# Antibody Fv replacements at the surface of an IstB-like protein

Target, an IstB-like ATP-binding protein domain-containing protein from Anaerotruncus: MKGQLTFIQGKSGSGKTRLIASSYKKSDTLFLTSESVIDYLLGRKSCERLNAKNVVIEDIDFLKGRTATQKMLCGFIDKLLLDSHNVIISGINLSRRVPILFSMCESRAVCVLNLPRN

Starting antibody Fv: VH: EVQLVESGGDLVKPGGSLKLSCAASGFTFSSHWMSWVRQTPDKRLEWVATINDKGSRTYYPDTVKGRFTISRDNAKNTLYLQMSSLKSEDTAMYYCTRMGPLFFSDDYDKDYWGQGTSVTVSS VL: NIMMTQSPSSLAVSAGEKVTMNCKSSQSLLMQFLGEDFLAWYQQKPGQSPKLLIYWASTRYSGVPDRFTGSGSGTDFTLTISSVQTEDLAVYYCHQYHDFDNLTFGGGTKLEIK

Here is the predicted structure of the unmutated complex.
């Protein structure tokens, strides 16, 4: 049973972090920063047997212009989904900022949320 | 045409400080991760520092961590390397590079190295 | 730290000859989520800055002549020049970017043309 992929898009101050915090319990959710997700991409941390239902990767806009890194992240997401983890990706404008990641993963997404603010 | 022009290399005494600059032109500087790589007198290449496009993330090897600070001014298209507590083993030609830690963008003509600026640390 | 070892340290050949040089890493450079080896080859001609020749172990950088071929995987990599030209006089460095917060280079192979 595959996990579900959700994209959450919105400008700074749109409430992305609040929505994520209210939607996903800390007790069953692994929160990854842009720096800590790279540790998994490089193999410094194992994603085998993660004790988390949900994996949140926030603010991935820093991968803008890094085509191969975006492909690596898509492969990481695929592994998490196959291992029955839900994956939540947030950023400002994912289709513009990380288009390789967005285009490769869009067909896997169950939901794309665009937060209306500003 | 892409240009990376380093400056600020000098002769300094051990324990001294020096700030290197790199003027970038011919590309959208603010869209690229930048690095410093040095070449020691024995011709070895050593990575020194990397900074992301926004300047919000920096990376260093243990050999320079705490002594060197990479920074950038995207409004001036300029990369910097602030060096302190200099040692004789810091003697090298310092290259400003647009190699990035991954260099695998869509744009294969994005790997570029400047001509370098020479730093000598001796008594 | 991923140590990069190049051999030989130097060699000399006549123009038109085939040249092979080797690079070993202390750890695998294969990136599991991409399926590529994060190994690059740089060329540094006398008095010049390094120039990228090969990335992902075997992919030629734009504008690099097809006489340059990168091969190998995991920990063992080879740069081959099928018919050496006089302008190929340079030091060749392998470079790993697998461990991106501790990037390392090999010690170089100096190529001379007789």

Antibody residues are marked HC (heavy chain) or LC (light chain) and numbered sequentially along each chain. Unmarked residues belong to the target.

The site is largely helical. Initially, CDR-L1 covers a mostly hydrophobic patch around Leu41, Met72 and Phe76, CDR-L3 meets Ile38, Leu42 and Arg44, and the heavy chain reaches Glu35 and the stretch from Arg66 to Thr69. All structures and binding changes are computed, not measured in a laboratory.

## CDR-H3 and neighbouring loops

Step 1 makes HC S105Y, where the serine has no stable target contact. The variant ranks higher and becomes the current lead. The tyrosine has no stable contact either, but HC Arg57 gains a salt bridge to Asp39 and LC Leu34 reaches Ala68, while LC Phe100 leaves Ile38. The effect may be indirect, through loop shape.

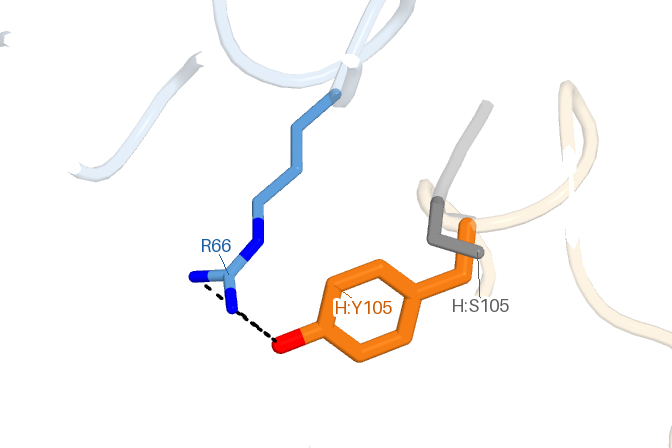
HC S105Y near Arg66, with the old binder overlaid on the new pose (old side chain gray, new orange, target blue). The close-ups each come from a single predicted structure, whose polar contacts are dashed; only those that persist from model to model count as bonds in the text.

Step 2 pairs HC N52K with HC F104Q. The asparagine grazes Glu35, and the phenylalanine now rests against Arg66. The pair is predicted to impair binding. No reliable pose emerges, so neither replacement can be singled out.

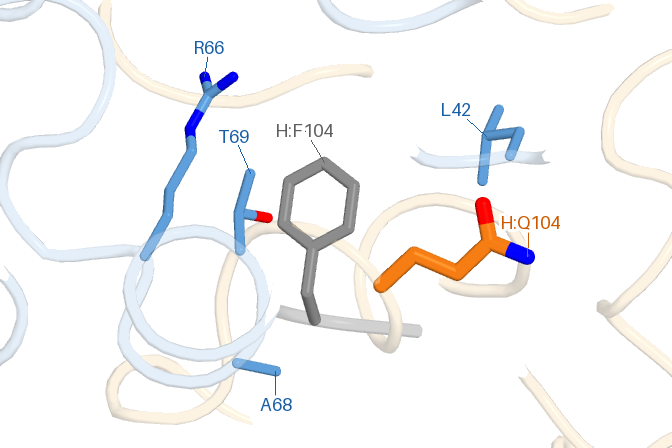
HC F104Q with Leu42, Arg66, Ala68 and Thr69.

Step 3 introduces HC L102W and HC F104W, replacing a leucine that skims Ile38 and Thr69 and the ring beside Arg66. The ranking is essentially unchanged, and neither is kept. HC Trp104 lies against Ile38, Leu42 and Thr69 and hydrogen-bonds to Arg66 through its backbone, whereas HC Trp102 finds no lasting partner. HC Ser31 loses its own bond to Arg66, perhaps offsetting the gains.

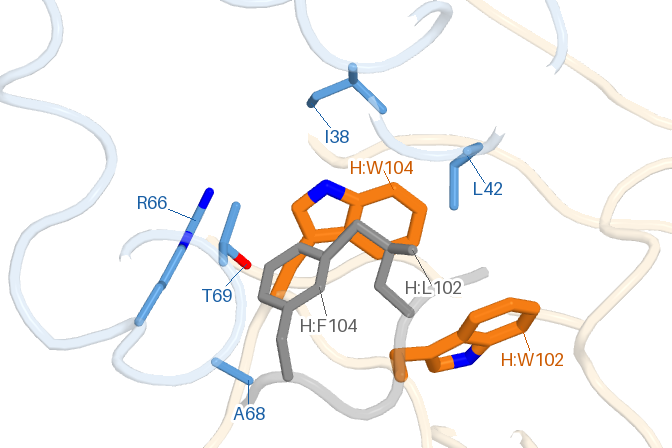
HC F104W and L102W with Ile38, Leu42, Arg66 and Thr69.

Step 4 combines HC R57E, HC L102Y and LC F33V. HC Arg57 bonds to Asp39 and the Glu35 backbone, HC Leu102 is peripheral, and LC Phe33 sits among Leu41, Met72, Gly75, Phe76 and Lys79. The variant ranks far lower, with no dependable pose. Glutamate plausibly repels the acidic residues, and valine may underfill the patch, but these effects are not separated.

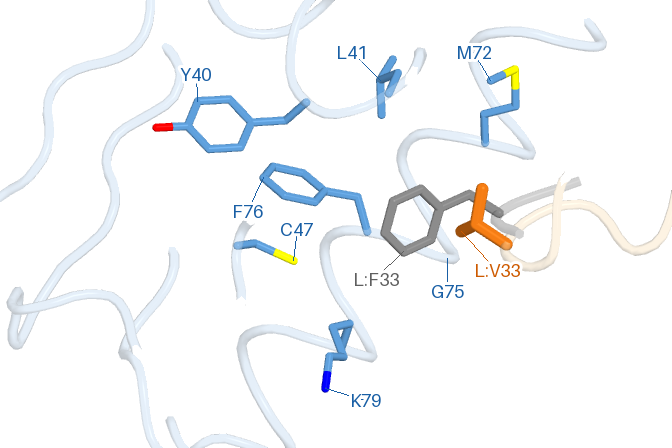
LC F33V overlaid on the earlier pose, with Leu41, Met72, Phe76 and Lys79.

Step 5 tests HC F104D alone, removing the ring next to Arg66. Predicted binding holds level, and the current lead stands. The aspartate still contacts Arg66 and hydrogen-bonds to the Thr69 side chain and backbone. HC Asp53 also pairs with Arg66 and HC Trp33 meets Ile38, while LC Leu34 loses Ala68. Polar bonds apparently can substitute for the ring here.

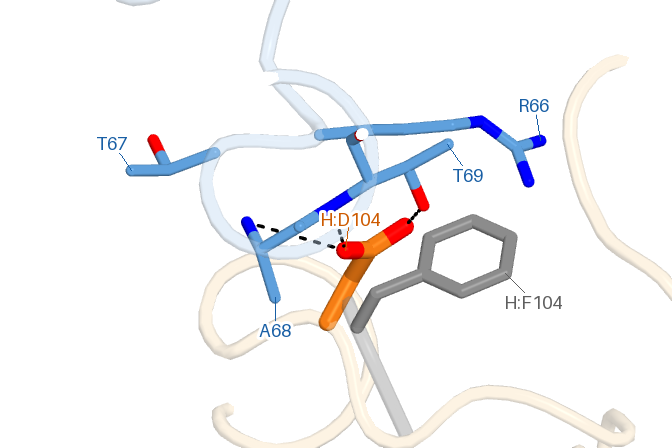
HC F104D with Arg66, Thr67, Ala68 and Thr69.

## The CDR-L1 tip and flanking polar contacts

Step 6 brings together HC K54Q, HC L102D and LC F33Y. The lysine and leucine contact the target only marginally, while the phenylalanine occupies the Met72 patch. The variant ranks about level and is set aside. LC Tyr33 retains the ring's partners, suggesting room for a hydroxyl, and neither new HC residue engages steadily. The pose shifts, with HC Arg57 trading its Asp39 salt bridge for one with Glu35.

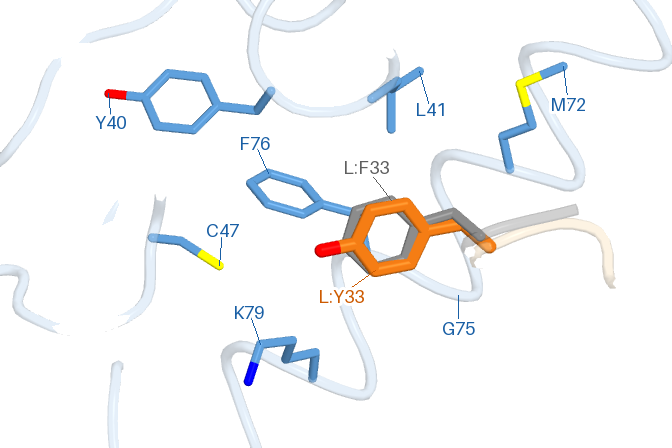
LC F33Y with Leu41, Met72, Gly75, Phe76 and Lys79.

In step 7, HC F104S, LC F33L and LC H98W replace the rings at Arg66 and the Met72 patch, plus a histidine that brushes Leu42. The result is a much poorer predicted binder, with no trustworthy pose. Since HC position 104 tolerates aspartate, the LC replacements are likelier causes: leucine lacks a broad flat face, and tryptophan may crowd its neighbours.

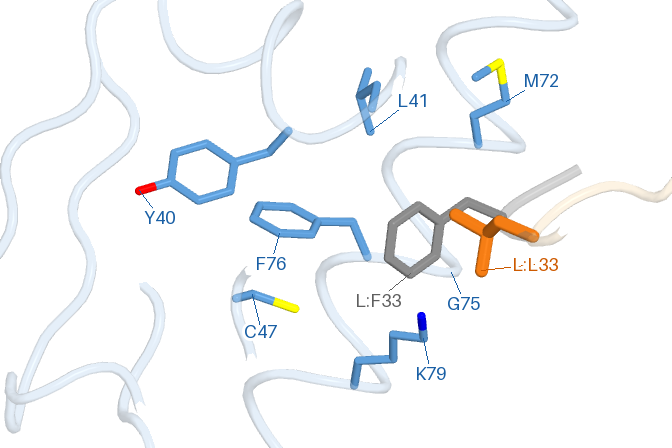
LC F33L with Leu41, Met72, Gly75, Phe76 and Lys79.

Step 8 applies HC D106I, HC D107H and LC D101E. The HC aspartates lightly touch Ala68 and Gly65, respectively, and LC Asp101 forms a salt bridge with Arg44. This design ranks far lower, and its pose is uncertain. Glutamate preserves the charge, so altered reach or a disturbed CDR-H3 could be responsible.

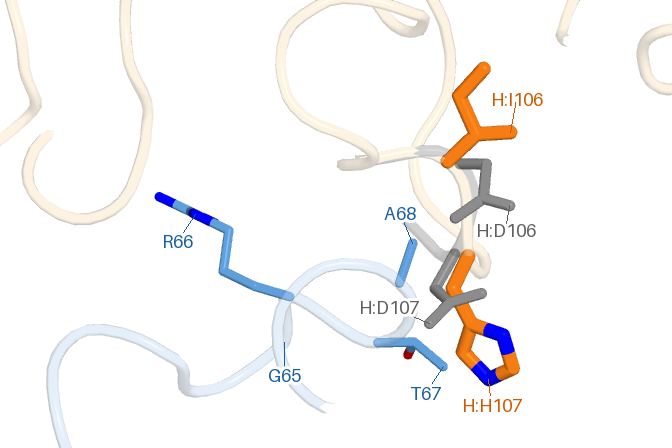
HC D106I and D107H with Gly65, Arg66, Thr67 and Ala68.

Step 9 makes HC R57V, L102F and Y105M. Of the old residues, only the arginine engages firmly, at Glu35 and Asp39. The set is predicted to impair binding severely and yields no reliable pose. Valine cannot reproduce those polar bonds, although undoing the tyrosine from step 1 may also contribute.

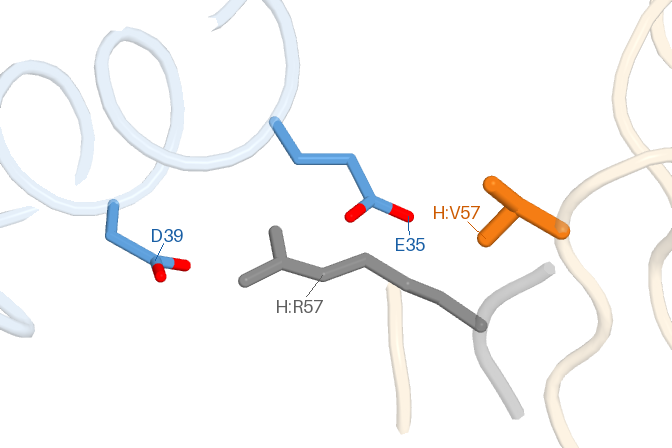
HC R57V with Glu35 and Asp39.

## The surface around Leu41 and Leu42

Step 10 combines LC M31N, F33Y and H98Y. The methionine lies against Met72, the phenylalanine fills the adjacent patch, and the histidine just reaches Leu42. The variant is a better predicted binder and becomes the current lead. LC Asn31 hydrogen-bonds to the Leu41 backbone, both tyrosines retain their predecessors' contacts, and HC Asp53 pairs with Arg66. The asparagine's bond is a plausible, though unisolated, source of the gain.

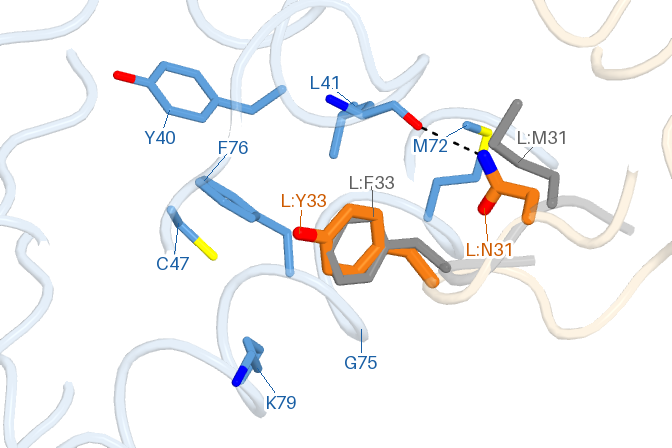
LC F33Y and M31N with Leu41, Met72, Phe76 and Lys79.

Step 11 makes only LC N31D, changing the amide bonded to Leu41. The design ranks far lower, with no dependable pose. Aspartate cannot donate a hydrogen bond to a backbone carbonyl. Because methionine is tolerated without that bond, placing a charge against this nonpolar surface probably adds to the penalty.

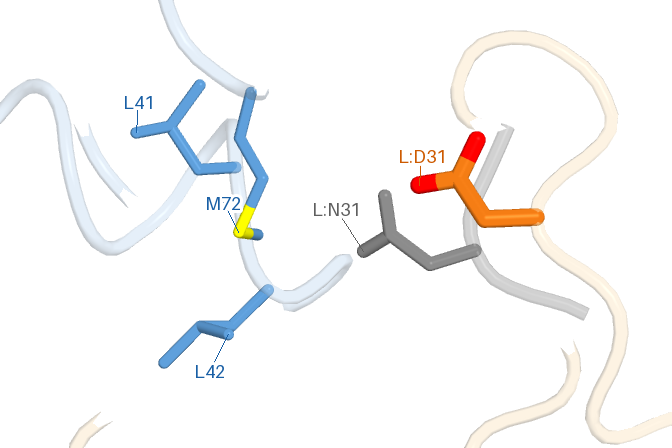
LC N31D overlaid on the earlier pose, with Leu41, Leu42 and Met72.

Step 12 introduces HC P101F, LC L34M and LC F100Q. The proline has no stable contact, the leucine touches Lys71 and Met72, and the phenylalanine covers Leu42. The ranking scarcely moves, so none is retained. HC Phe101 reaches Met72, while both LC residues keep the same partners, suggesting some latitude at these positions.

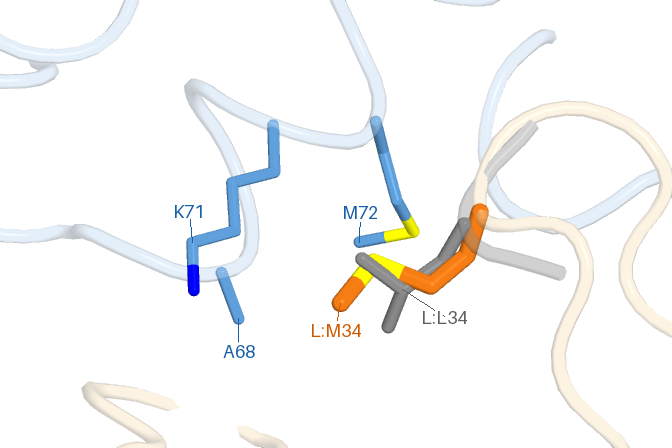
LC L34M with Ala68, Lys71 and Met72.

Step 13 pairs HC T58I, at a position without lasting contact, with LC F100Y at Leu42. The pair is predicted to improve binding and is carried forward. LC Tyr100 keeps Leu42, touches Arg44 and hydrogen-bonds to Asp39. HC Arg57 adds a Glu35 salt bridge, and LC Phe38 meets Leu42. HC Ile58 remains unengaged, making the new hydroxyl the likelier contributor.

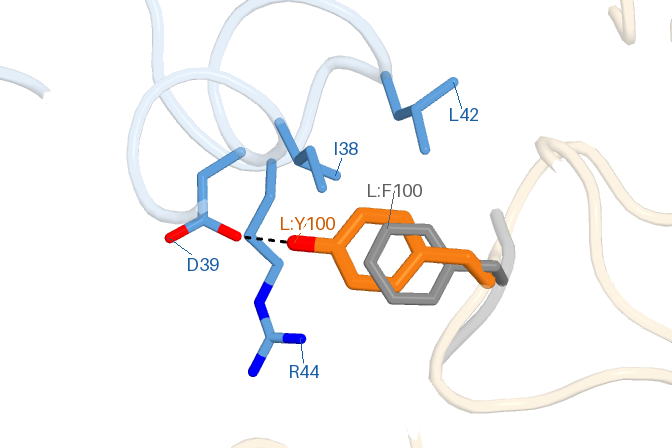
LC F100Y with Ile38, Asp39, Leu42 and Arg44.

Step 14 makes HC W33D, LC N31I and LC L34W. The tryptophan has no persistent contact in the current lead, the asparagine bonds to Leu41, and the leucine rests on Lys71 and Met72. A much poorer predicted binder results, lacking a reliable pose. Isoleucine forfeits the hydrogen bond, but crowding by LC Trp34 or lost loop support from HC Trp33 could also matter.

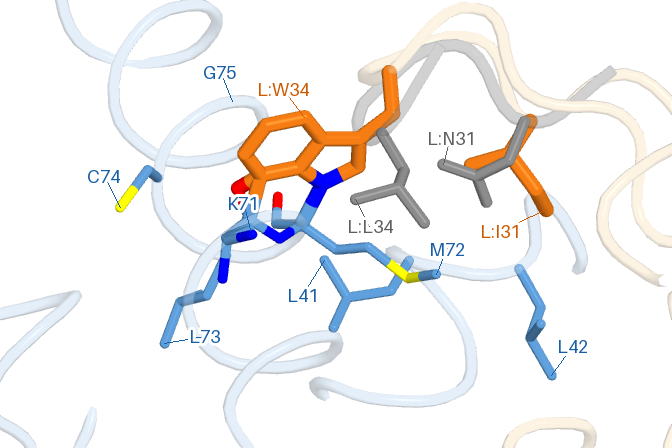
LC L34W and N31I with Leu41, Leu42, Lys71 and Met72.

Step 15 combines HC M99P, LC Y98R and LC D99Y. The tyrosine grazes Leu42, while neither the methionine nor the aspartate now holds a stable contact. The variant ranks higher and becomes the current lead. LC Tyr99 lies against Gly43 and Arg44, as LC Tyr100 releases Arg44, and LC Arg98 only skims Leu41 and Leu42. HC Pro99 stays unengaged but may stiffen CDR-H3, where HC Phe104 gains Ile38, Arg66 and Thr69. Individual contributions remain unresolved.

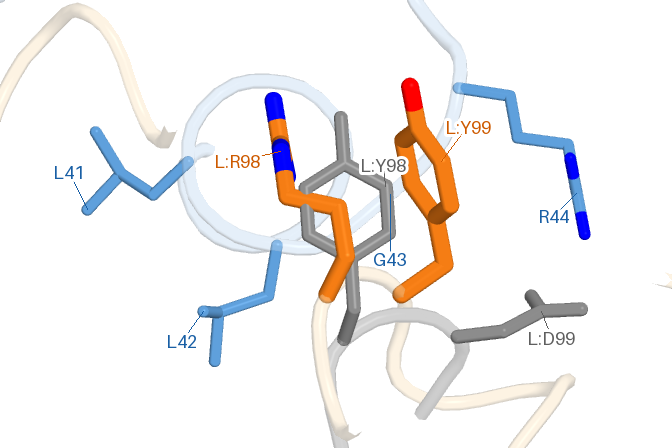
LC D99Y and Y98R with Leu41, Leu42, Gly43 and Arg44.

## The assembled interface

The step 15 design is the best overall, ranking far above the start with a confidently predicted interface. It carries HC T58I, M99P and S105Y, and LC M31N, F33Y, H98R, D99Y and F100Y.

Its sequence: VH: EVQLVESGGDLVKPGGSLKLSCAASGFTFSSHWMSWVRQTPDKRLEWVATINDKGSRIYYPDTVKGRFTISRDNAKNTLYLQMSSLKSEDTAMYYCTRPGPLFFYDDYDKDYWGQGTSVTVSS VL: NIMMTQSPSSLAVSAGEKVTMNCKSSQSLLNQYLGEDFLAWYQQKPGQSPKLLIYWASTRYSGVPDRFTGSGSGTDFTLTISSVQTEDLAVYYCHQYRYYDNLTFGGGTKLEIK

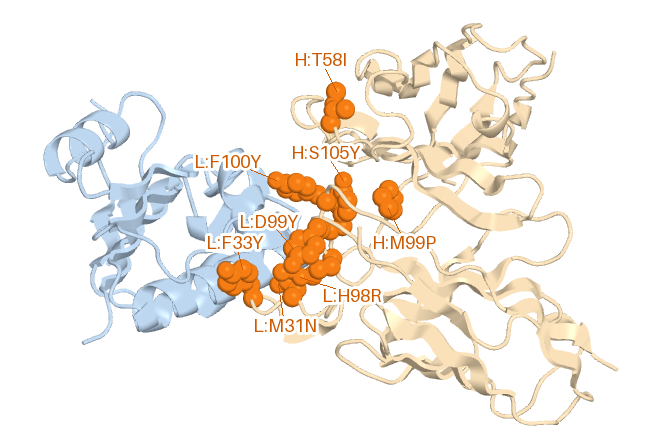
The whole complex, with target pale blue, binder pale orange and side chains changed from the start as orange spheres.

## What the target asks of a binder

The predictions favor an aromatic ring at LC position 33 against Leu41, Met72 and Phe76, with a neutral hydrogen-bond donor at LC position 31 for the Leu41 backbone. They also favor LC Tyr99 over Gly43 and Arg44, and LC Tyr100 spanning Leu42 and Asp39.

Complementary charges surround this core: HC Arg57 meets Glu35 and Asp39, HC Asp53 meets Arg66, and LC Asp101 meets Arg44. In CDR-H3, HC Tyr105 ends up against Arg66 and HC Asp106 bonds to Thr67, while HC position 104 accepts either a large ring or aspartate.

The clearest replacement to avoid is aspartate at LC position 31. Losing HC Arg57 or putting an aliphatic residue at LC position 33 also accompanies much poorer predicted binding, though always alongside other replacements.